Designing a minibinder against a bacterial CBS domain-containing protein

Target sequence: MKTVNDVMQHKLRGGASAEVFSIAPIASVYEAIEMMSDCHVGALPVMIDDKLVGIVSERDYARKVILKDKSSKQTRVSEIMTREVVTVTARDRVADCVDLMTNHHIRHLVVVEEGVVTGMLSLRDLFNEIIDEQSETIGQLEGYIRGGQ

Starting binder: DDDDDDEDEEVEEFEEEVEALLEEFVAEAANGDNKGALRAFLRFLIKARRAYVEHVTARRRLSPASRARMRAIFERVKRRAMEYLLRVFDKNDQ

Predicted structure:
Amino acid sequence: MKTVNDVMQHKLRGGASAEVFSIAPIASVYEAIEMMSDCHVGALPVMIDDKLVGIVSERDYARKVILKDKSSKQTRVSEIMTREVVTVTARDRVADCVDLMTNHHIRHLVVVEEGVVTGMLSLRDLFNEIIDEQSETIGQLEGYIRGGQ
Amino acid sequence: DDDDDDEDEEVEEFEEEVEALLEEFVAEAANGDNKGALRAFLRFLIKARRAYVEHVTARRRLSPASRARMRAIFERVKRRAMEYLLRVFDKNDQ
């Protein structure tokens, strides 16, 4: 049974930064998109100091800025962000996180521990974990089958 | 050299089988909501795993090179399925 902690550890072993990247609500959408690009992520937690106040994504940019013919440099993150953020903890199960994303039609979850944002999860992260778990199990079975001869 | 041909055929048969499974998943997911597409994806993973195990454990032992080829095909097809599933979710949630 894989948990959020397992996904986060796997991401770290794969070279992801342990640093939690965030953006202020007063920042421009341009700055948010630039950070997403630099960090290779599709969303950012929006924070004032240590307080989580929202989430902003590339989908928000596409739908609320590009399709509305607005300037990303002239639009603030607070204008397009989602204020009701769905959060999880390190102990939550991967399967439950996939269900949560599916039911709420979202692609990202913010990981929170004792009121502190500790990370982000994407649907891709969860699917990669499901796929990688299966590959690891198969590798073990291959060794057992040949060794049992 | 006949042994090499048999191994190549085994790898090709596996590839054809998992590509057919992928096509089946794509067809099912294209017509489903997110939950239906997710179920189809998990079903695909089970079937692809079964196919992989069956071909790797065929009566003749496969060379390390042939096993690596099969493993690469298996991993590639799973990732292609995952990428398609993500596109289905994006399309359904527009």

Every structure and outcome described here was computed, with no experimental measurement of binding behind it.

1. The first variant changed binder arginine 67 to tyrosine, leucine 86 to glutamine and phenylalanine 89 to tyrosine. It was predicted to bind more weakly than the starting design, which remained the reference. Tyr67 reached target Ile145 and Arg146, and Tyr89 added a hydrogen bond to target Thr102 and contact with Phe127. Gln86 hydrogen-bonded to target Arg124 but lost the leucine's contact with Leu123. A polar amide in this largely hydrophobic patch may have outweighed the gains, although no change was tested alone.

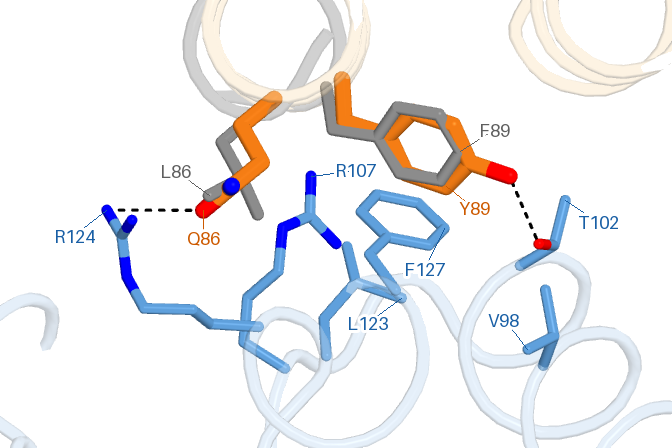
Phenylalanine 89 to tyrosine and leucine 86 to glutamine, with old side chains gray, new ones orange, and target residues including Thr102, Leu123, Arg124 and Phe127 blue. Each close-up shows one of several predicted models, with close polar atoms joined by dashes; a bond that most other predictions lack is treated as absent in the text.

2. Changing valine 56 to arginine gave a variant predicted to bind more tightly, and it became the reference. Neither side chain at this helix 2 position held a steady contact with the target. Elsewhere, binder Leu42 met target Glu142 and binder Leu45 met target Ile131, while binder Glu75 came close to the like charge of target Asp132. The benefit may have been indirect, since the arginine's own contacts did not explain it.

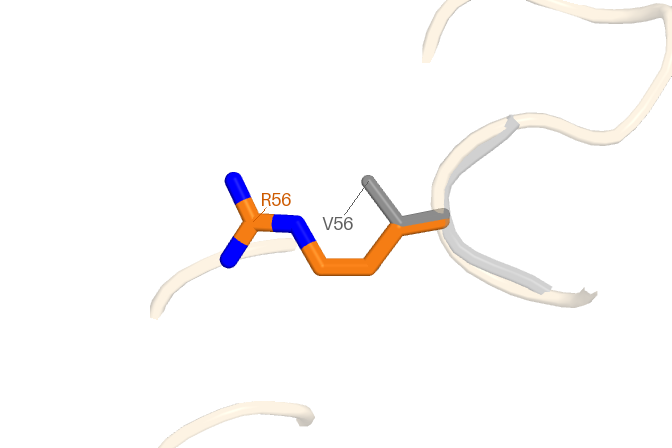
Valine 56 to arginine, with the old binder laid onto the new pose and no target residue close enough to draw.

3. With leucine 42 changed to tyrosine in helix 2, the binder was predicted to bind more tightly, and the change was carried forward. The leucine had rested against target Ile138, Leu141 and Glu142, whereas the tyrosine only grazed Val98 and Ile130. Binder Arg49 gained contact with target Ile138, but binder Lys35 lost a salt bridge to target Asp99, and binder Leu38 and Phe41 lost some packing. The larger ring may have altered how the helix sat, though these contacts offered no clear reason for the gain.

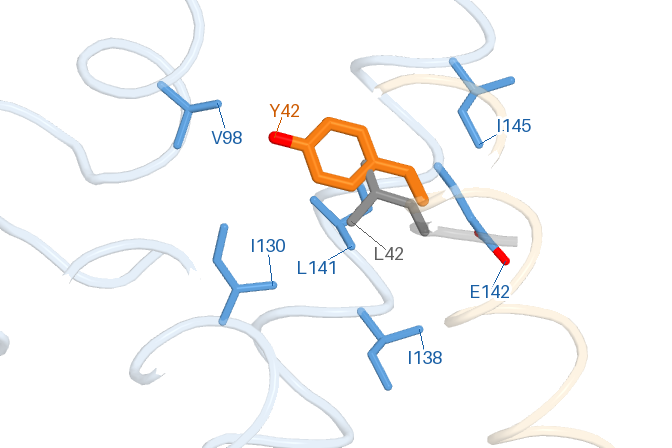
Leucine 42 to tyrosine, with target residues including Val98, Ile130, Ile138, Leu141 and Glu142.

4. The change of arginine 49 to tyrosine, also in helix 2, left the binder predicted to bind more weakly and was discarded. Both side chains lay against target Gln134 and Ile138, but binder Lys78 lost its contact with target Ile131. A rigid ring may have suited this partly polar surface less well than a long, flexible, positively charged side chain.

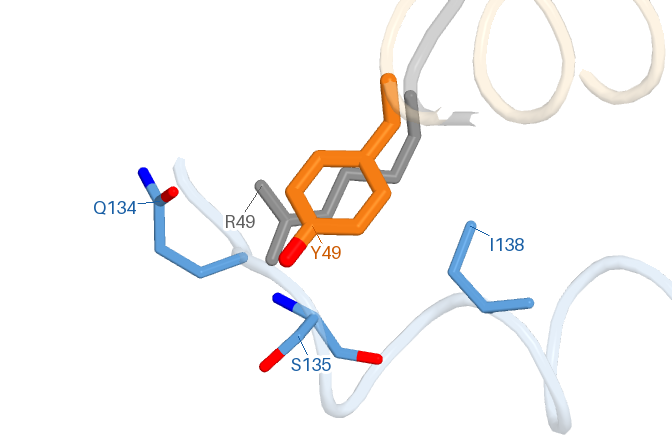
Arginine 49 to tyrosine, beside target Gln134, Ser135 and Ile138.

5. Changing arginine 61 to aspartate left predicted binding about the same, so the reference stood. Neither residue engaged the target from this binder loop, which probably explains why even a charge reversal mattered so little.

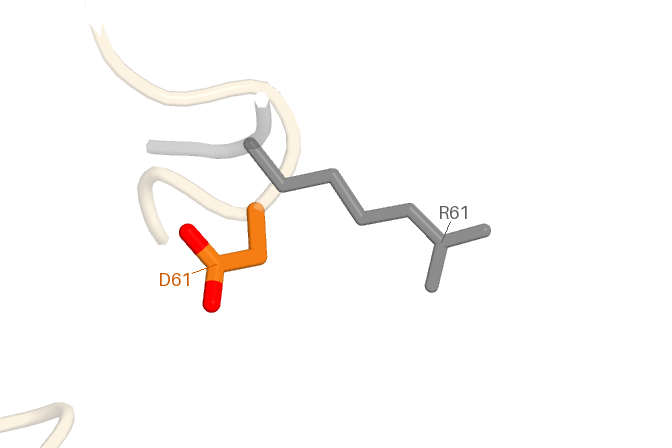
Arginine 61 to aspartate, with no target residue near enough to show.

6. This variant combined valine 26 to arginine, tyrosine 42 to leucine and leucine 45 to glycine. It was predicted to bind far more weakly and was dropped. Position 26, in helix 1, made no steady target contact in either form, while positions 42 and 45 made only light ones. The pose shifted, and despite new contacts from binder Phe41 and Arg49, hydrogen bonds to target Ile131, Asn128 and Arg63 disappeared. Glycine removes packing surface and tends to destabilize helices, so it may have loosened helix 2, but the variant also undid the favorable change at position 42.

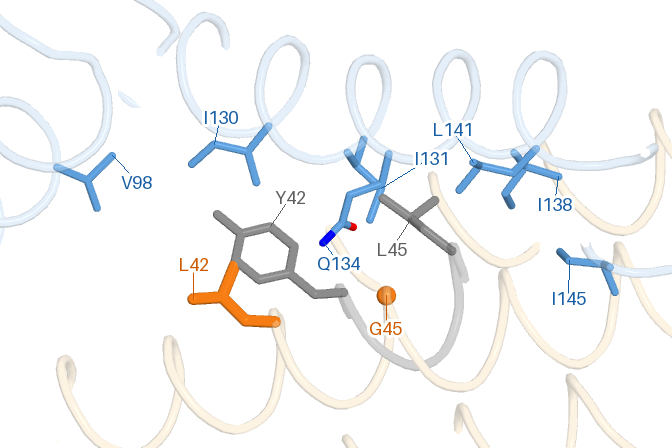
Leucine 45 to glycine and tyrosine 42 to leucine, with target residues including Val98, Ile130, Ile131 and Gln134.

7. Leucine 45 to methionine, glutamate 83 to arginine and aspartate 90 to glutamate together gave a binder predicted to bind far more weakly, and none was kept. Met45 settled against target Ile131, but helix 3 lost the salt bridges from Glu83 to target Arg124 and from Asp90 to target Arg107. Arg83 found no steady partner, and Glu90, though still acidic, only brushed Arg107. Binder Arg79 also lost its hydrogen bond to target Asn128. The broken charge pairs were the likeliest cause, and they illustrated that a salt bridge needs suitable reach as well as opposite charges.

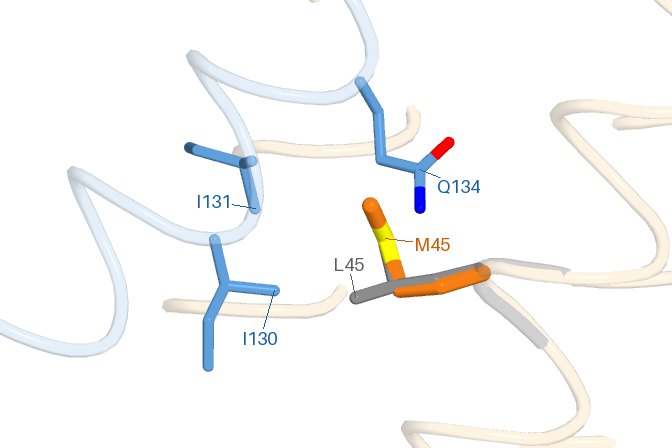
Leucine 45 to methionine near target Ile130, Ile131 and Gln134, with the old binder laid onto the new pose.

8. Next came arginine 39 to isoleucine, aspartate 90 to alanine and aspartate 93 to proline. The variant was predicted to bind more weakly, leaving the reference in place. Position 39 had no steady target partner before or after. Both aspartates had formed salt bridges with target Arg107, and Asp93 had also hydrogen-bonded to target His105, Arg59 and Arg63. Their replacements made only glancing contacts, and binder Phe89 lost its hold on Arg107 too. Dismantling this polar network probably accounted for the decline.

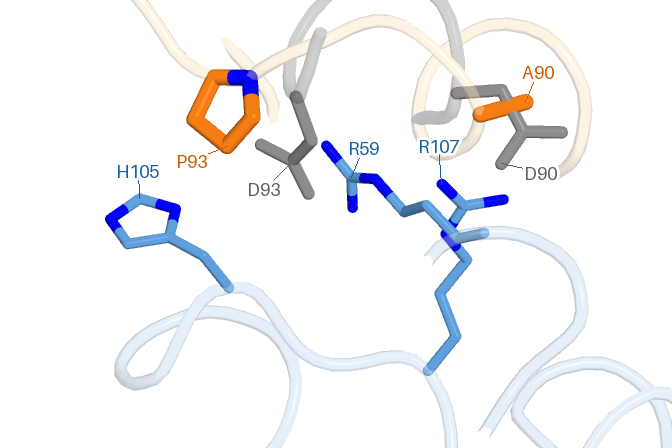
Aspartate 93 to proline and aspartate 90 to alanine, with target Arg59, His105 and Arg107.

9. A variant carrying arginine 49 to aspartate, arginine 50 to methionine and glutamate 75 to aspartate was predicted to bind more weakly and was set aside. Asp49 kept contact with target Gln134 and Ile138 and added a hydrogen bond to Gln134. Position 50 stayed off the interface, and Asp75 grazed target Ser135. The contacts did not explain the loss, although removing positive charge opposite an acidic target helix could have contributed, as in variant 4.

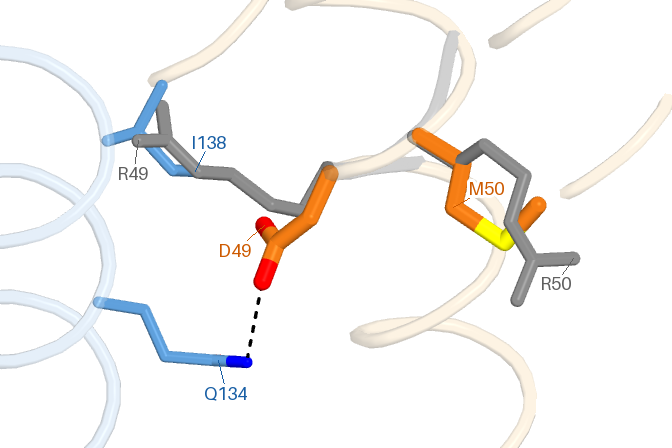
Arginine 49 to aspartate and arginine 50 to methionine near target Gln134 and Ile138, with the old binder laid onto the new pose.

10. With glutamate 75 changed to lysine, leucine 85 to methionine and phenylalanine 89 to tyrosine, the binder was predicted to bind about as tightly as the reference, which was retained. Position 75 had no steady partner either way, and Met85 lay against target Phe127 as the leucine had. Tyr89 gained contact with Phe127 and a hydrogen bond to target Thr102 but lost the backbone hydrogen bond to Arg107. Its apparent tolerance here suggested that tyrosine was not the main problem in variant 1.

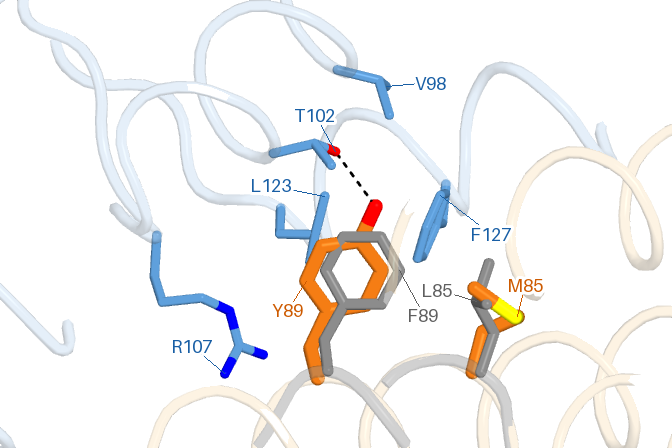
Phenylalanine 89 to tyrosine and leucine 85 to methionine, with target residues including Thr102, Arg107, Leu123 and Phe127.

11. Changing arginine 60 to proline made no appreciable difference to predicted binding and was not adopted. The proline skimmed target Ile145 from a loop position that had lacked steady contact. Binder Arg56 and Arg71 gained contacts while Arg49 lost target Ile138, apparently an even exchange.

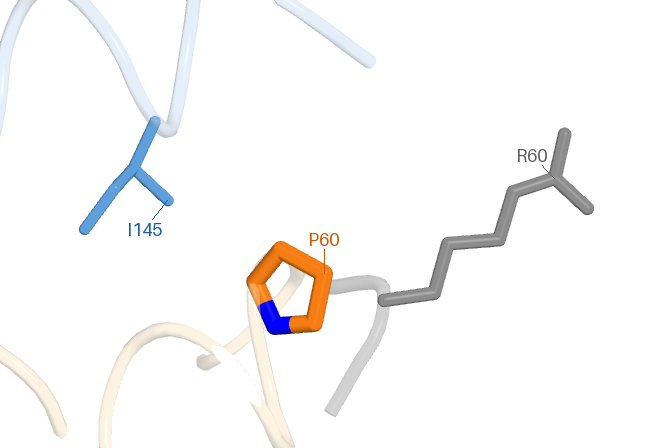
Arginine 60 to proline near target Ile145, with the old binder laid onto the new pose.

12. After the change of tyrosine 52 to tryptophan, predicted binding was about the same and the reference held. Neither ring made steady contact with the target from helix 2 in these models, so the extra aromatic surface presumably went unused.

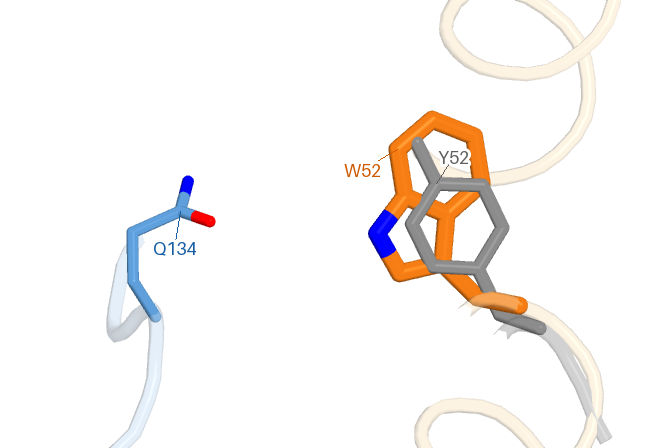
Tyrosine 52 to tryptophan, with target Gln134.

13. Changing arginine 80 to glutamate produced a binder predicted to bind about as tightly, and the arginine stayed. Neither side chain engaged the target, although the neighboring Arg79 in helix 3 did. Successive helical residues point about 100 degrees apart, so adjacent positions can play very different roles.

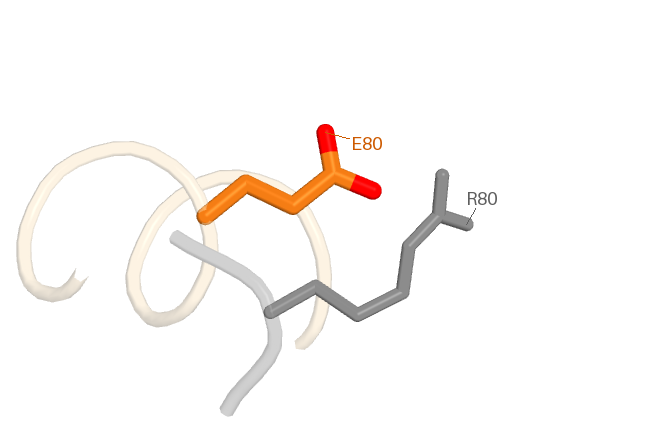
Arginine 80 to glutamate, with no target residue close enough to appear.

14. Leucine 38 to valine, lysine 78 to leucine and phenylalanine 89 to methionine yielded a variant predicted to bind more tightly, which became the reference. Val38 kept contact with target Val98 but gave up Phe127. Leu78 lost the lysine's hydrogen bond to the backbone of target Ile131 and nestled against both Ile131 and Gln134. Met89 retained target Thr102, Leu123 and the backbone hydrogen bond to Arg107, while trading packing against Arg107 for Phe127. Binder Phe41 also gained target Phe127 and Ile131. A better hydrophobic fit was a plausible explanation, but no single change could take the credit.

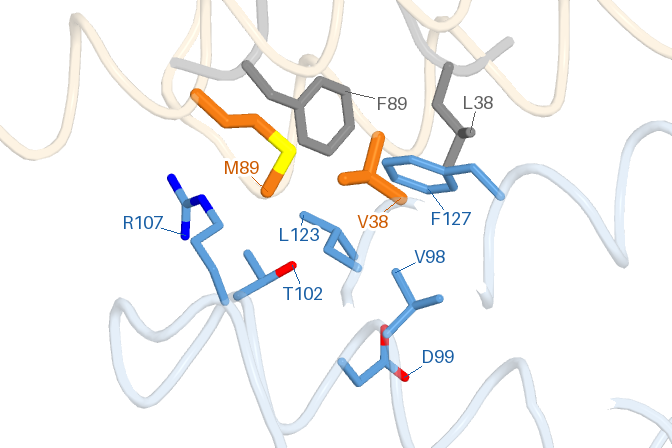
Phenylalanine 89 to methionine and leucine 38 to valine, with target residues including Val98, Thr102, Leu123 and Phe127.

15. Changing arginine 67 to isoleucine in helix 3 left predicted binding essentially unchanged, and the reference was kept. The arginine had sat near the like charge of target Arg146, whereas the isoleucine made only faint contact with target Glu142. Any repulsion relieved was probably small, as is common between flexible side chains in water.

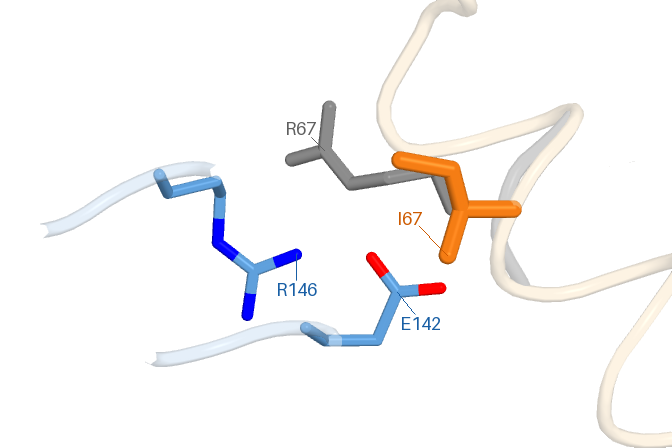
Arginine 67 to isoleucine, with target Glu142 and Arg146.

The best design overall was variant 14, which had a confidently modelled interface and was predicted to bind far more tightly than the start. It carried leucine 38 to valine, leucine 42 to tyrosine, valine 56 to arginine, lysine 78 to leucine and phenylalanine 89 to methionine.

Final sequence: DDDDDDEDEEVEEFEEEVEALLEEFVAEAANGDNKGAVRAFYRFLIKARRAYVEHRTARRRLSPASRARMRAIFERVLRRAMEYLLRVMDKNDQ

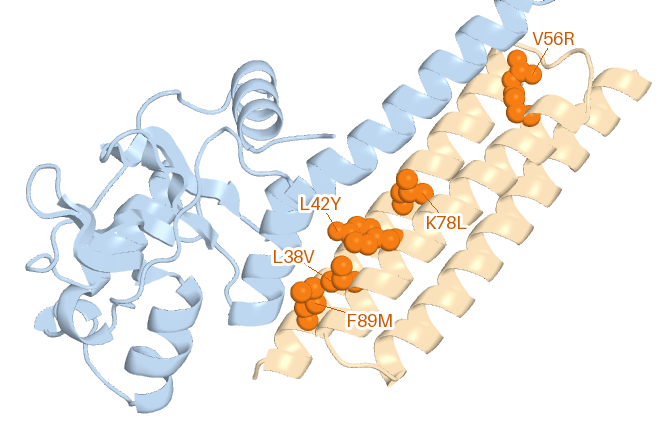
The whole final complex, with the target pale blue, the binder pale orange and side chains that differ from the start as orange spheres.

Against this target, the predictions favored a hydrophobic core supplied by binder helices 2 and 3. Phe41, Leu78, Met82, Leu85, Leu86 and Met89 covered the target patch formed by Leu123, Phe127 and Ile131, with binder Val38 and the aromatic Tyr42 alongside on target Val98 and Ile130.

Around that core they favored complementary charges: acidic Glu83 facing target Arg124, the short acids Asp90 and Asp93 facing Arg107, and basic Arg79 facing Asp132. Arginine was also preferred at binder positions 49 and 56, which in the final model made a hydrogen bond to target Gln134 and a salt bridge to Glu142, respectively.

The predictions argued against replacing Arg49 and, on the evidence of combined changes only, against disturbing the acids at 83, 90 and 93, putting glycine at 45 or making 86 polar. Charge reversals away from the interface, at binder positions 61 and 80, offered no predicted benefit.